The target was a helix-turn-helix domain-containing protein from Lactococcus.

Target sequence: MNDLFYHRLKELVESSGKSANQIERELGYPRNSLNNYKLGGEPSGTRLIGLSEYFNVSPKYLMGIIDQPNDSAAINLFKTLTQE

Starting antibody Fv, numbered sequentially along each chain: VH: QVQLQQSDAELVKPGASVKISCKASGYDFTRYLTHWAKQKPEQGLEWIGYIKALKGETKYNEKFKGKATLTADKSSSTAYMQLNSLTSEDSAVYFCKRGLYSHWGQGTTLTVSS VL: DIQMTQSPASLSVSVGETVTITCRASENIDGDLAWYQQKQGKSPQLLVYAADILEDGVPSRFSGSGSGTQYSLKINSLQSEDFGSYYCQHYYDYPWTFGGGTRLEIK

Folding the sequences together gives this model.
């Protein structure tokens, strides 16, 4: 469970074109807080929602409950429209 | 499992164009940026730019605007780099790579010779 | 553009020695730095990212350190398979730039 969260987080960071440090700065998170999930910690609920919204994916996807980010379809459309 | 297979070495004349391919396998090609880099022995590595295959979004190093054009074919999971108006300065090994850190193609040697 | 100054350009060392390669960025890069190993005729291979995080599968004799503008890669107890070229790269902002490389030769 914890391994899948970091794996998916790292994958999202790699696909974003931004570093983990840059994403932390944009979200107001402490330095290295995303990289430190490699050690096996789980995000708080607030952190999970923040990451879900930033990457436009379902919290369930990040936690390994579903295999596709597709539960975020309506959220993804909303985020796309508001970020353009 | 994750592999980036590049096209074979090219020997071309000055003024020509070449299109180098980078076929991805073992991952969802549309979810990652594909980056390109140039390596010359005396000048080291230079970042050329990236493409995100999902919508064809690109970003270029200003040094390579007009020289390189990046495209992608989602159906074949293949990224392409076209190099135009070739000169001897374009002779190098060119790499594609997946994402921010990891997984490089094997490289494509381009020799521009008259 | 952020410039990366890597030193030394080459080293000749014996198996079992400890080596340190350095990179200086012209601006603060906030730890957004990777180290690569490249064998002759091969593509670069990631060793370290985020300045000090070791990529999975990389031997623990490799370590990265640094912050701000100053970064180092350290190789403890050098093995014969460690010879080759090493490059730093920042990814703090675009364009990404690389250090000039360090050729590590076995004495």
């Amino acid at each position: 469970m914890n391994d899948l969260f970091y794996h998916r987080l790292k994958e999202l960071v790699e696909s974003s074109g931004k570093s983990a440090n840059q994403i932390e700065r944009e979200l107001g998170y402490p330095r290295n807080s995303l990289n430190n999930y490699k050690l096996g910690g789980e995000p708080s609920g607030t952190r999970l929602i923040g990451l879900s919204e930033y990457f436009n994916v379902s919290p369930k996807y990040l936690m390994g409950i579903i295999d596709q980010p597709n539960d975020s379809a309506a959220i993804n459309l909303f985020k796309t429209l508001t970020q353009e | 499992q994750v592999q980036l297979q590049q096209s074979d070495a090219e020997l071309v004349k000055p003024g020509a164009s070449v299109k180098i391919s980078c076929k991805a396998s073992g991952y969802d090609f549309t979810r990652y940026l594909t980056h390109w880099a140039k390596q010359k022995p005396e000048q080291g590595l230079e970042w050329i730019g990236y493409i995100k295959a999902l919508k064809g979004e690109t970003k270029y190093n200003e040094k390579f605007k007009g020289k390189a054009t990046l495209t992608a074919d989602k159906s074949s999971s293949t990224a392409y780099m076209q190099l135009n108006s070739l000169t001897s300065e374009d002779s190098a090994v060119y790499f594609c790579k997946r994402g921010l850190y990891s997984h490089w193609g094997q490289g494509t040697t381009l020799t521009v010779s008259s | 553009d952020i410039q990366m100054t890597q030193s030394p350009a080459s080293l000749s060392v014996s198996v079992g020695e400890t080596v340190t390669i350095t990179c200086r960025a012209s601006e603060n890069i906030d730890g957004d730095l990777a180290w690569y190993q490249q064998k002759q005729g091969k593509s670069p291979q990631l060793l370290v990212y985020a300045a000090d995080i070791l990529e999975d599968g990389v031997p623990s004799r490799f370590s990265g350190s640094g912050s701000g503008t100053q970064y180092s890669l350290k190789i403890n107890s050098l093995q014969s398979e460690d010879f080759g070229s090493y490059y730093c790269q920042h990814y703090y902002d675009y364009p990404w730039t690389f250090g000039g490389g360090t050729r590590l030769e076995i004495k």

All structures and binding outcomes described here were computed, not measured.

## Round 1

Heavy Arg31→Thr, in CDR-H1, was predicted to be tolerated, with no real gain or loss. The arginine had made a backbone hydrogen bond with target Ser15, which threonine only grazed, so that bond seemed dispensable. The parent sequence kept arginine.

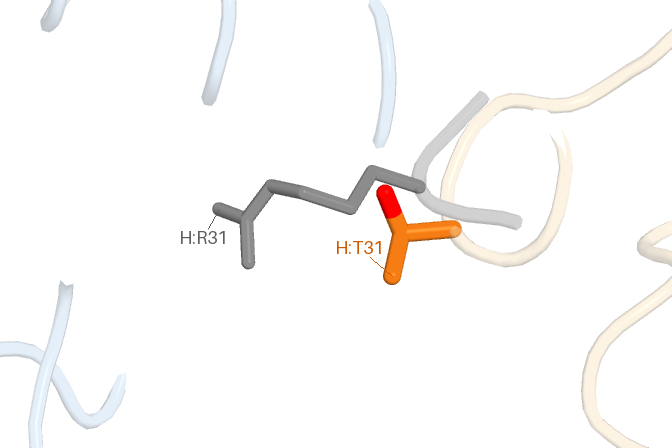
Heavy Arg31→Thr with the old binder overlaid on the new pose, old side chain gray and new orange; target residues, blue in these close-ups, are too distant to appear. Dashes in these pictures mark polar contacts in a single prediction; a bond that most other predictions lack is treated as absent in the text.

## Round 2

Light Gly31→Tyr (CDR-L1) and light Ile53→Gln (CDR-L2) were together predicted to stabilize the complex. Where glycine had hardly reached the target, tyrosine packed against target Arg31 and made a backbone hydrogen bond with target Asn21. Isoleucine had only rested on target Asn35, whereas glutamine hydrogen-bonded to it and packed against target Asn32, plausibly because an amide suits this polar patch.

Elsewhere, heavy Lys52 gained a hydrogen bond to the target Ser15 backbone, while salt bridges to target Glu14 and Lys10 disappeared. Both edits entered the parent sequence, their separate contributions unknown.

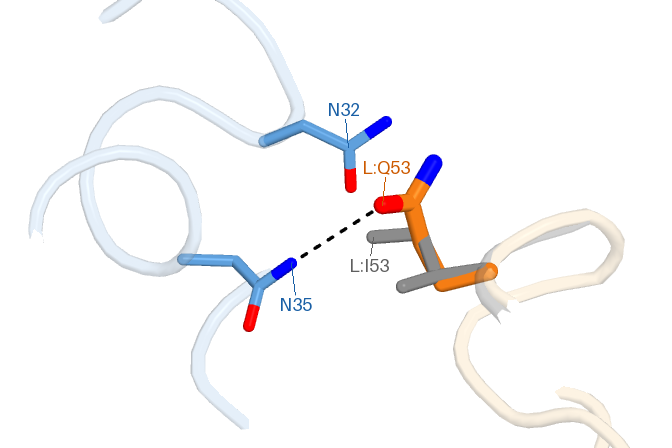
Light Ile53→Gln beside target Asn32 and Asn35, with the old binder overlaid on the new pose.

## Round 3

Combining heavy Leu100→Arg (CDR-H3) with light Tyr31→Asp was predicted to be damaging. The arginine traded leucine's packing on target Ser19 for a salt bridge with target Glu14 and a hydrogen bond to the target Lys18 backbone. The aspartate paired with target Arg31, but light Ala50 and light Asp52 lost their bonds to that residue. The new charge pairs apparently did not repay what they displaced, and neither edit was kept.

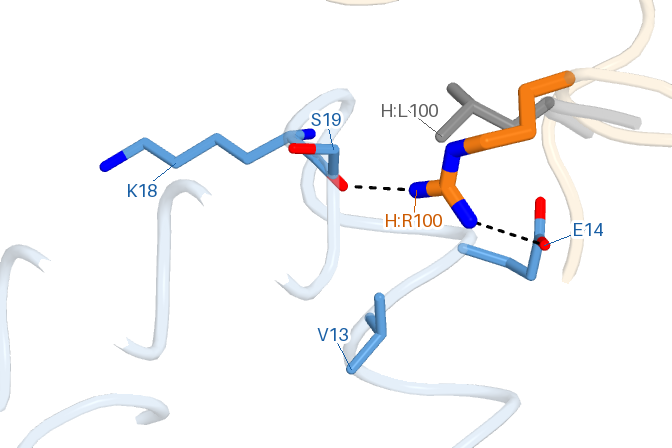
Heavy Leu100→Arg with target Val13, Glu14, Lys18 and Ser19.

## Round 4

Heavy Lys52→Tyr (CDR-H2), heavy Gly99→His (CDR-H3) and light Tyr92→Ser (CDR-L3) were predicted to destabilize the complex as a set. Histidine added packing on target Glu14 and Gly17, but the new tyrosine lost lysine's hold on target Ser15, and serine gave up a faint contact with target Arg25. Light Asp32 also stopped hydrogen-bonding to target Asn21. These losses may have outweighed the packing, and the parent sequence stood.

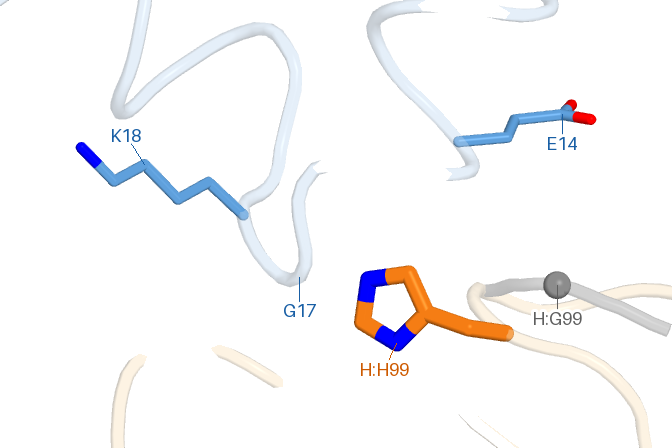
Heavy Gly99→His with target Glu14, Gly17 and Lys18.

## Round 5

The prediction for heavy Leu54→Lys (CDR-H2), heavy Leu100→Arg and light Tyr31→Asp was that they would be damaging. Heavy position 54 had no stable contact with either side chain. The other edits formed the same salt bridges as in round 3, again giving up packing on target Ser19 and the backbone bond with target Asn21. All were discarded.

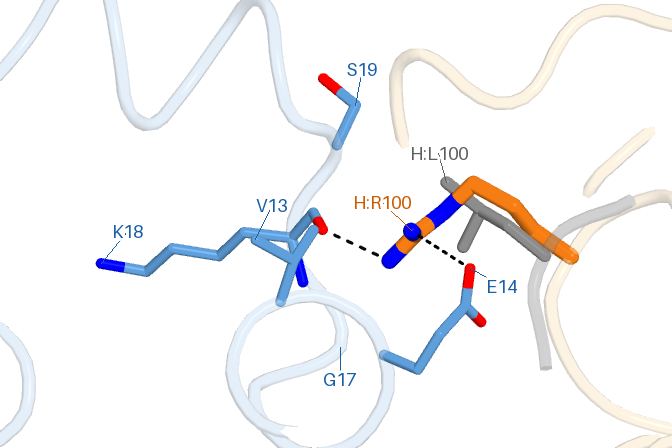
Heavy Leu100→Arg with target Val13, Glu14, Gly17, Lys18 and Ser19.

## Round 6

On its own, heavy Leu33→His (CDR-H1) was predicted to be advantageous. Both side chains only brushed the target around Ser15 and Gly17, so direct contacts did not explain the gain. The effect may have been indirect: heavy Tyr32 shifted its packing from target Glu11 to Ser15, heavy Arg98 regained its salt bridge with target Glu14, and light Asp52 hydrogen-bonded to target Asn32. Histidine joined the parent sequence.

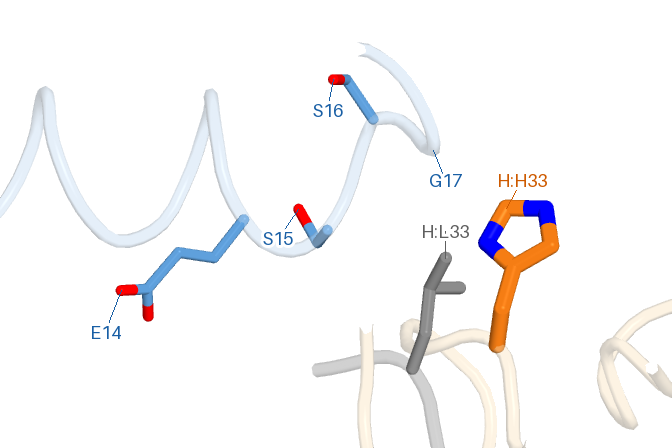
Heavy Leu33→His with target Glu14, Ser15, Ser16 and Gly17.

## Round 7

Heavy Lys52→Asn with heavy Ser102→Asp (CDR-H3) was predicted to destabilize the complex. The shorter asparagine lost the hydrogen bond to the target Ser15 backbone. Aspartate, replacing a serine with no stable contact, put a negative charge near target Glu14. Lost reach and repulsion were both plausible causes, and the pair was dropped.

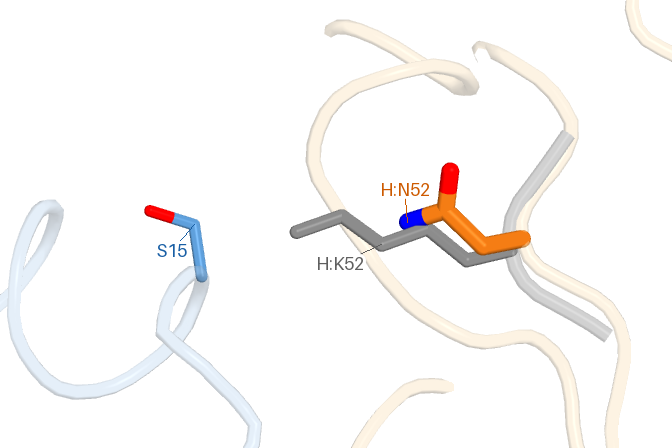
Heavy Lys52→Asn with target Ser15.

## Round 8

Heavy Leu100→Arg alone was predicted to be severely damaging. Arginine still packed on target Ser19, as leucine had, and added packing on target Lys18 and a hydrogen bond to the target Gly17 backbone. The contacts therefore did not account for the drop. One possibility was the cost of confining a long, charged side chain against this loop. Leucine stayed.

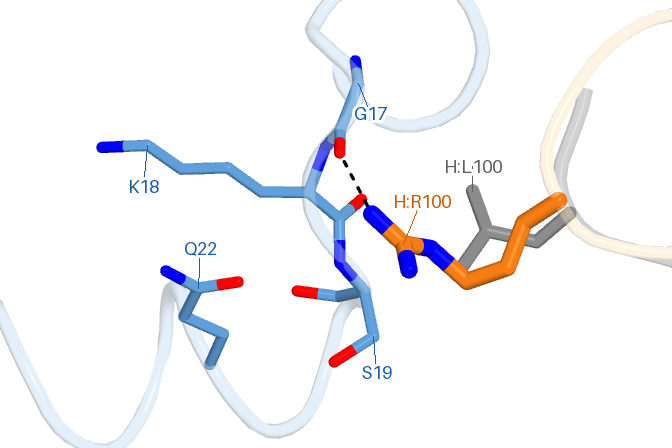
Heavy Leu100→Arg with target Gly17, Lys18, Ser19 and Gln22.

## Round 9

Heavy Ser102→Ala was predicted to be tolerated, leaving the design about level. Neither small, neutral residue made a lasting target contact, which suggested that the hydroxyl contributed little. The parent sequence retained serine.

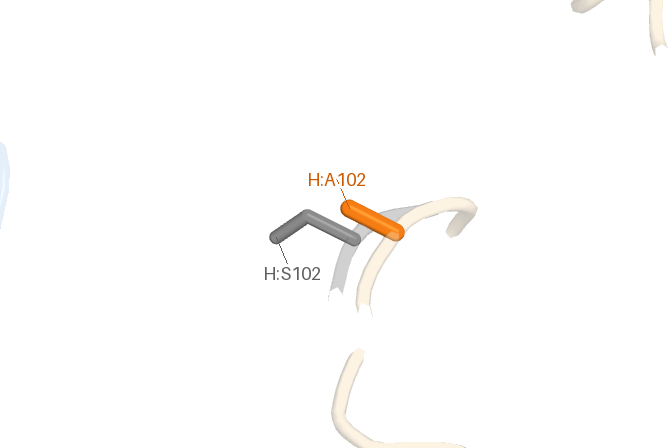
Heavy Ser102→Ala, with no target residue near enough to draw.

## Round 10

The single edit heavy Tyr32→Gln (CDR-H1) was predicted to destabilize the complex. Tyrosine had lain against target Glu14 and Ser15, while glutamine kept only Glu14. The broad ring probably covered this helix end better than a slim, flexible amide, and it was retained.

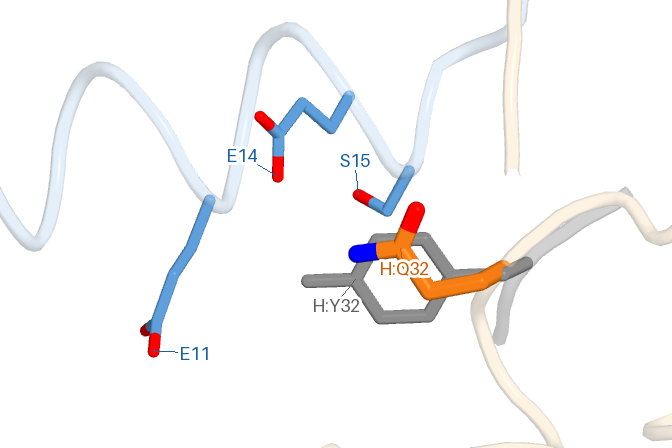
Heavy Tyr32→Gln with target Glu11, Glu14 and Ser15.

## Round 11

Together, heavy Lys52→Ser, light Asp32→Ser (CDR-L1) and light Tyr91→Trp (CDR-L3) were predicted to be strongly damaging. The variant could not be placed reliably on the target, so its contacts were unknown. In the parent sequence, light Asp32 had hydrogen-bonded to target Ser19 and Asn21 and paired with target Arg25. Light Tyr91 had packed on target Ser19, and heavy Lys52 had bonded to the target Ser15 backbone. Disturbing these together was probably too much, and none of the edits was kept.

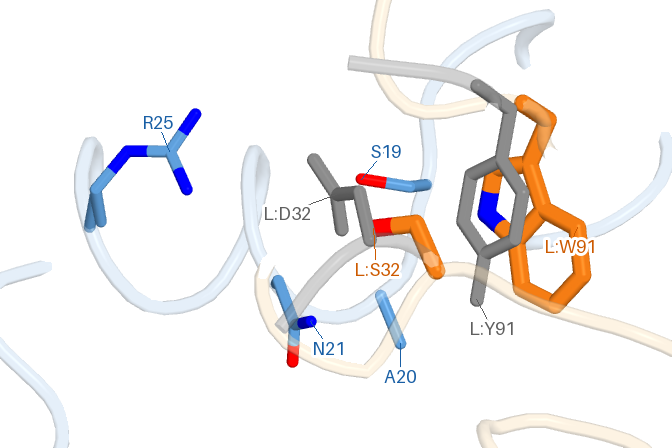
Light Asp32→Ser and light Tyr91→Trp with target Ser19, Ala20, Asn21 and Arg25.

## Round 12

Heavy Arg31→Gln, heavy Leu100→Asp and light Tyr49→His (framework) were predicted to destabilize the complex greatly. Aspartate gave up leucine's packing on target Ser19 and sat against the like charge of target Glu14. That made it the likeliest culprit, though it was not tested alone, since the other positions had only marginal contacts before and after. The set was rejected.

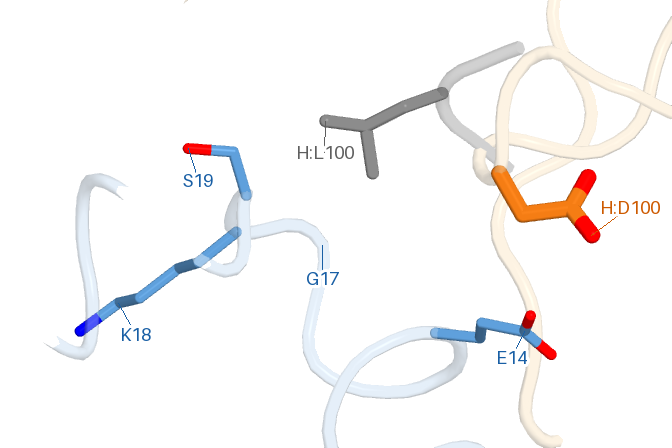
Heavy Leu100→Asp with target Glu14, Gly17, Lys18 and Ser19.

## Round 13

Heavy Lys52→Arg, light Tyr49→Trp and light Tyr92→Leu were jointly predicted to be advantageous. Arginine preserved the hydrogen bond to the target Ser15 backbone, and leucine skimmed target Arg25 much as tyrosine had. The clearest change was tryptophan's larger ring packing on target Asn35, which tyrosine had scarcely met. That may have helped, but no variant isolated it. All three passed into the parent sequence.

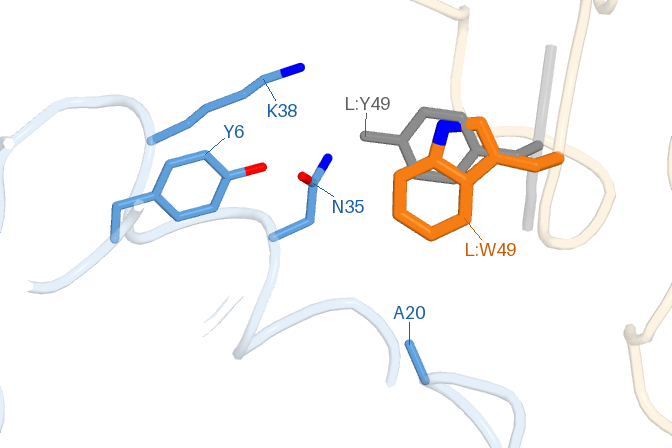
Light Tyr49→Trp with target Tyr6, Ala20, Asn35 and Lys38.

## Round 14

Heavy Thr30→Val (CDR-H1), heavy Arg31→Thr and heavy Leu100→Arg were predicted to be damaging in combination. Heavy position 30 remained without a stable contact, and threonine at heavy 31 lost a hydrogen bond to target Ser15. Heavy Arg100 repeated its round 8 contacts and was the main suspect, given that result. A new hydrogen bond from heavy Tyr32 to target Glu11 did not rescue the variant, which was set aside.

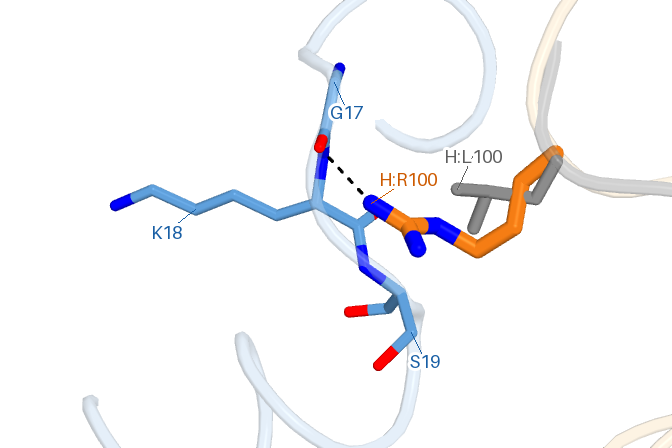
Heavy Leu100→Arg with target Gly17, Lys18 and Ser19.

## Round 15

Making heavy Leu100→Ala, light Asp32→Gly and light Ala50→Val (CDR-L2) together was predicted to destabilize the complex sharply. No trustworthy binding geometry emerged. The edits removed the leucine that had packed on target Ser19 and the carboxylate that had held target Ser19 and Arg25. They also added bulk where light Ala50 had made a backbone hydrogen bond with target Arg31. Any of these could have been responsible, and the parent sequence was unchanged.

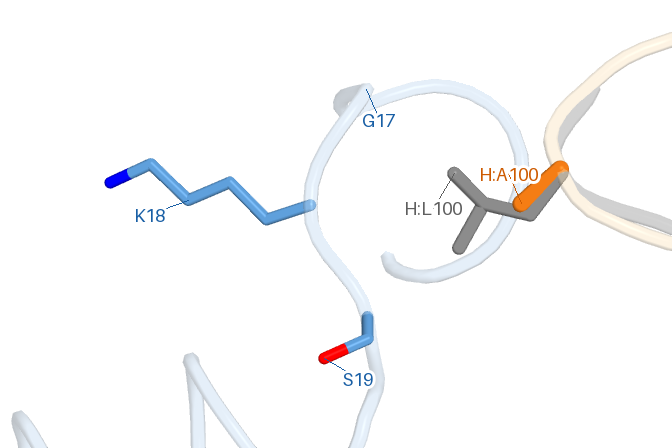
Heavy Leu100→Ala with target Gly17, Lys18 and Ser19, the variant overlaid on the earlier design's pose.

## Round 16

Paired with heavy Lys55→Asn (CDR-H2), heavy Leu100→Arg was predicted to be damaging. Neither residue at heavy 55 engaged the target consistently. The arginine again extended leucine's contact with target Ser19 to Gly17 and Lys18, and heavy Tyr101 gained a hydrogen bond to the target Ala20 backbone. The added contacts left the decline unexplained, and both edits were dropped.

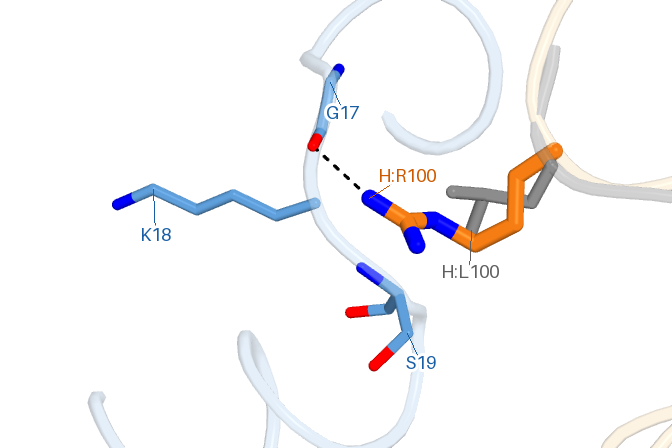
Heavy Leu100→Arg beside target Gly17, Lys18 and Ser19.

## Round 17

Heavy Leu54→Lys plus heavy Leu100→Arg was predicted to destabilize the complex. Heavy position 54 still lacked a stable contact, while the arginine lay along target Gly17, Lys18 and Ser19 as before. Heavy Arg31 gained a salt bridge with target Glu11, but this apparently could not offset replacing leucine. Neither edit was kept.

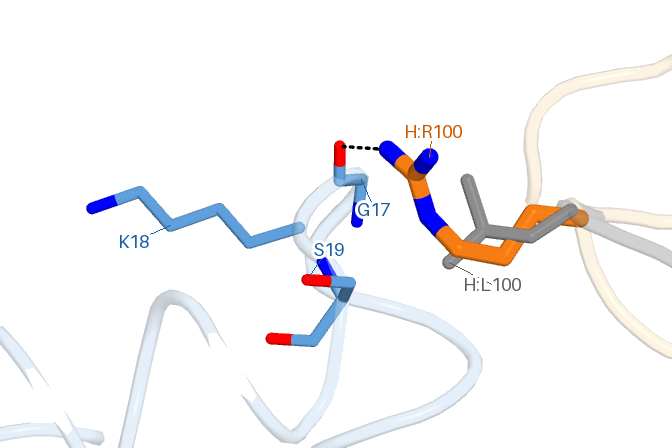
Heavy Leu100→Arg shown with target Gly17, Lys18 and Ser19.

## What the predictions favored

The best design came from round 13 and was predicted to be far better than the start, although its modelled interface was only moderately confident. It carried heavy Leu33→His and Lys52→Arg, and light Gly31→Tyr, Tyr49→Trp, Ile53→Gln and Tyr92→Leu.

Final sequence: VH: QVQLQQSDAELVKPGASVKISCKASGYDFTRYHTHWAKQKPEQGLEWIGYIRALKGETKYNEKFKGKATLTADKSSSTAYMQLNSLTSEDSAVYFCKRGLYSHWGQGTTLTVSS VL: DIQMTQSPASLSVSVGETVTITCRASENIDYDLAWYQQKQGKSPQLLVWAADQLEDGVPSRFSGSGSGTQYSLKINSLQSEDFGSYYCQHYLDYPWTFGGGTRLEIK

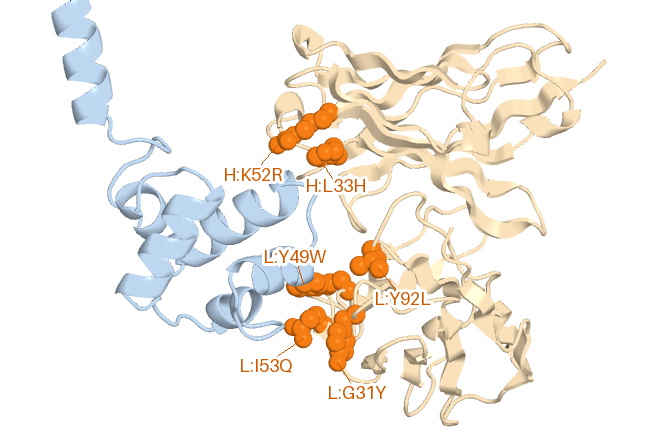
The whole final complex, with the target pale blue, the binder pale orange and side chains that differ from the start as orange spheres.

Around target Glu14 and Ser15, the predictions favored an aromatic ring at heavy 32, histidine at heavy 33, and a long hydrogen-bond donor, lysine or arginine, at heavy 52. Heavy Arg98 supplied the countercharge to target Glu14. Target Ser19 was covered by heavy Leu100 and light Tyr91 and hydrogen-bonded by light Asp32.

The light chain met the target's basic residues with aspartates: light Asp30 and Asp32 for target Arg25, light Asp52 for target Arg31, and light Asp56 for target Lys38. The favored combinations also put tyrosine at light 31 against target Arg31, tryptophan at light 49 against target Asn35, and glutamine at light 53 against target Asn32 and Asn35.

The predictions argued most clearly against arginine at heavy 100, despite its extra contacts. On the weaker evidence of combined edits, they also disfavored other replacements of that leucine, removal of the light Asp32 carboxylate, loss of the bond from heavy 52 to the target Ser15 backbone, and acidic side chains near target Glu14.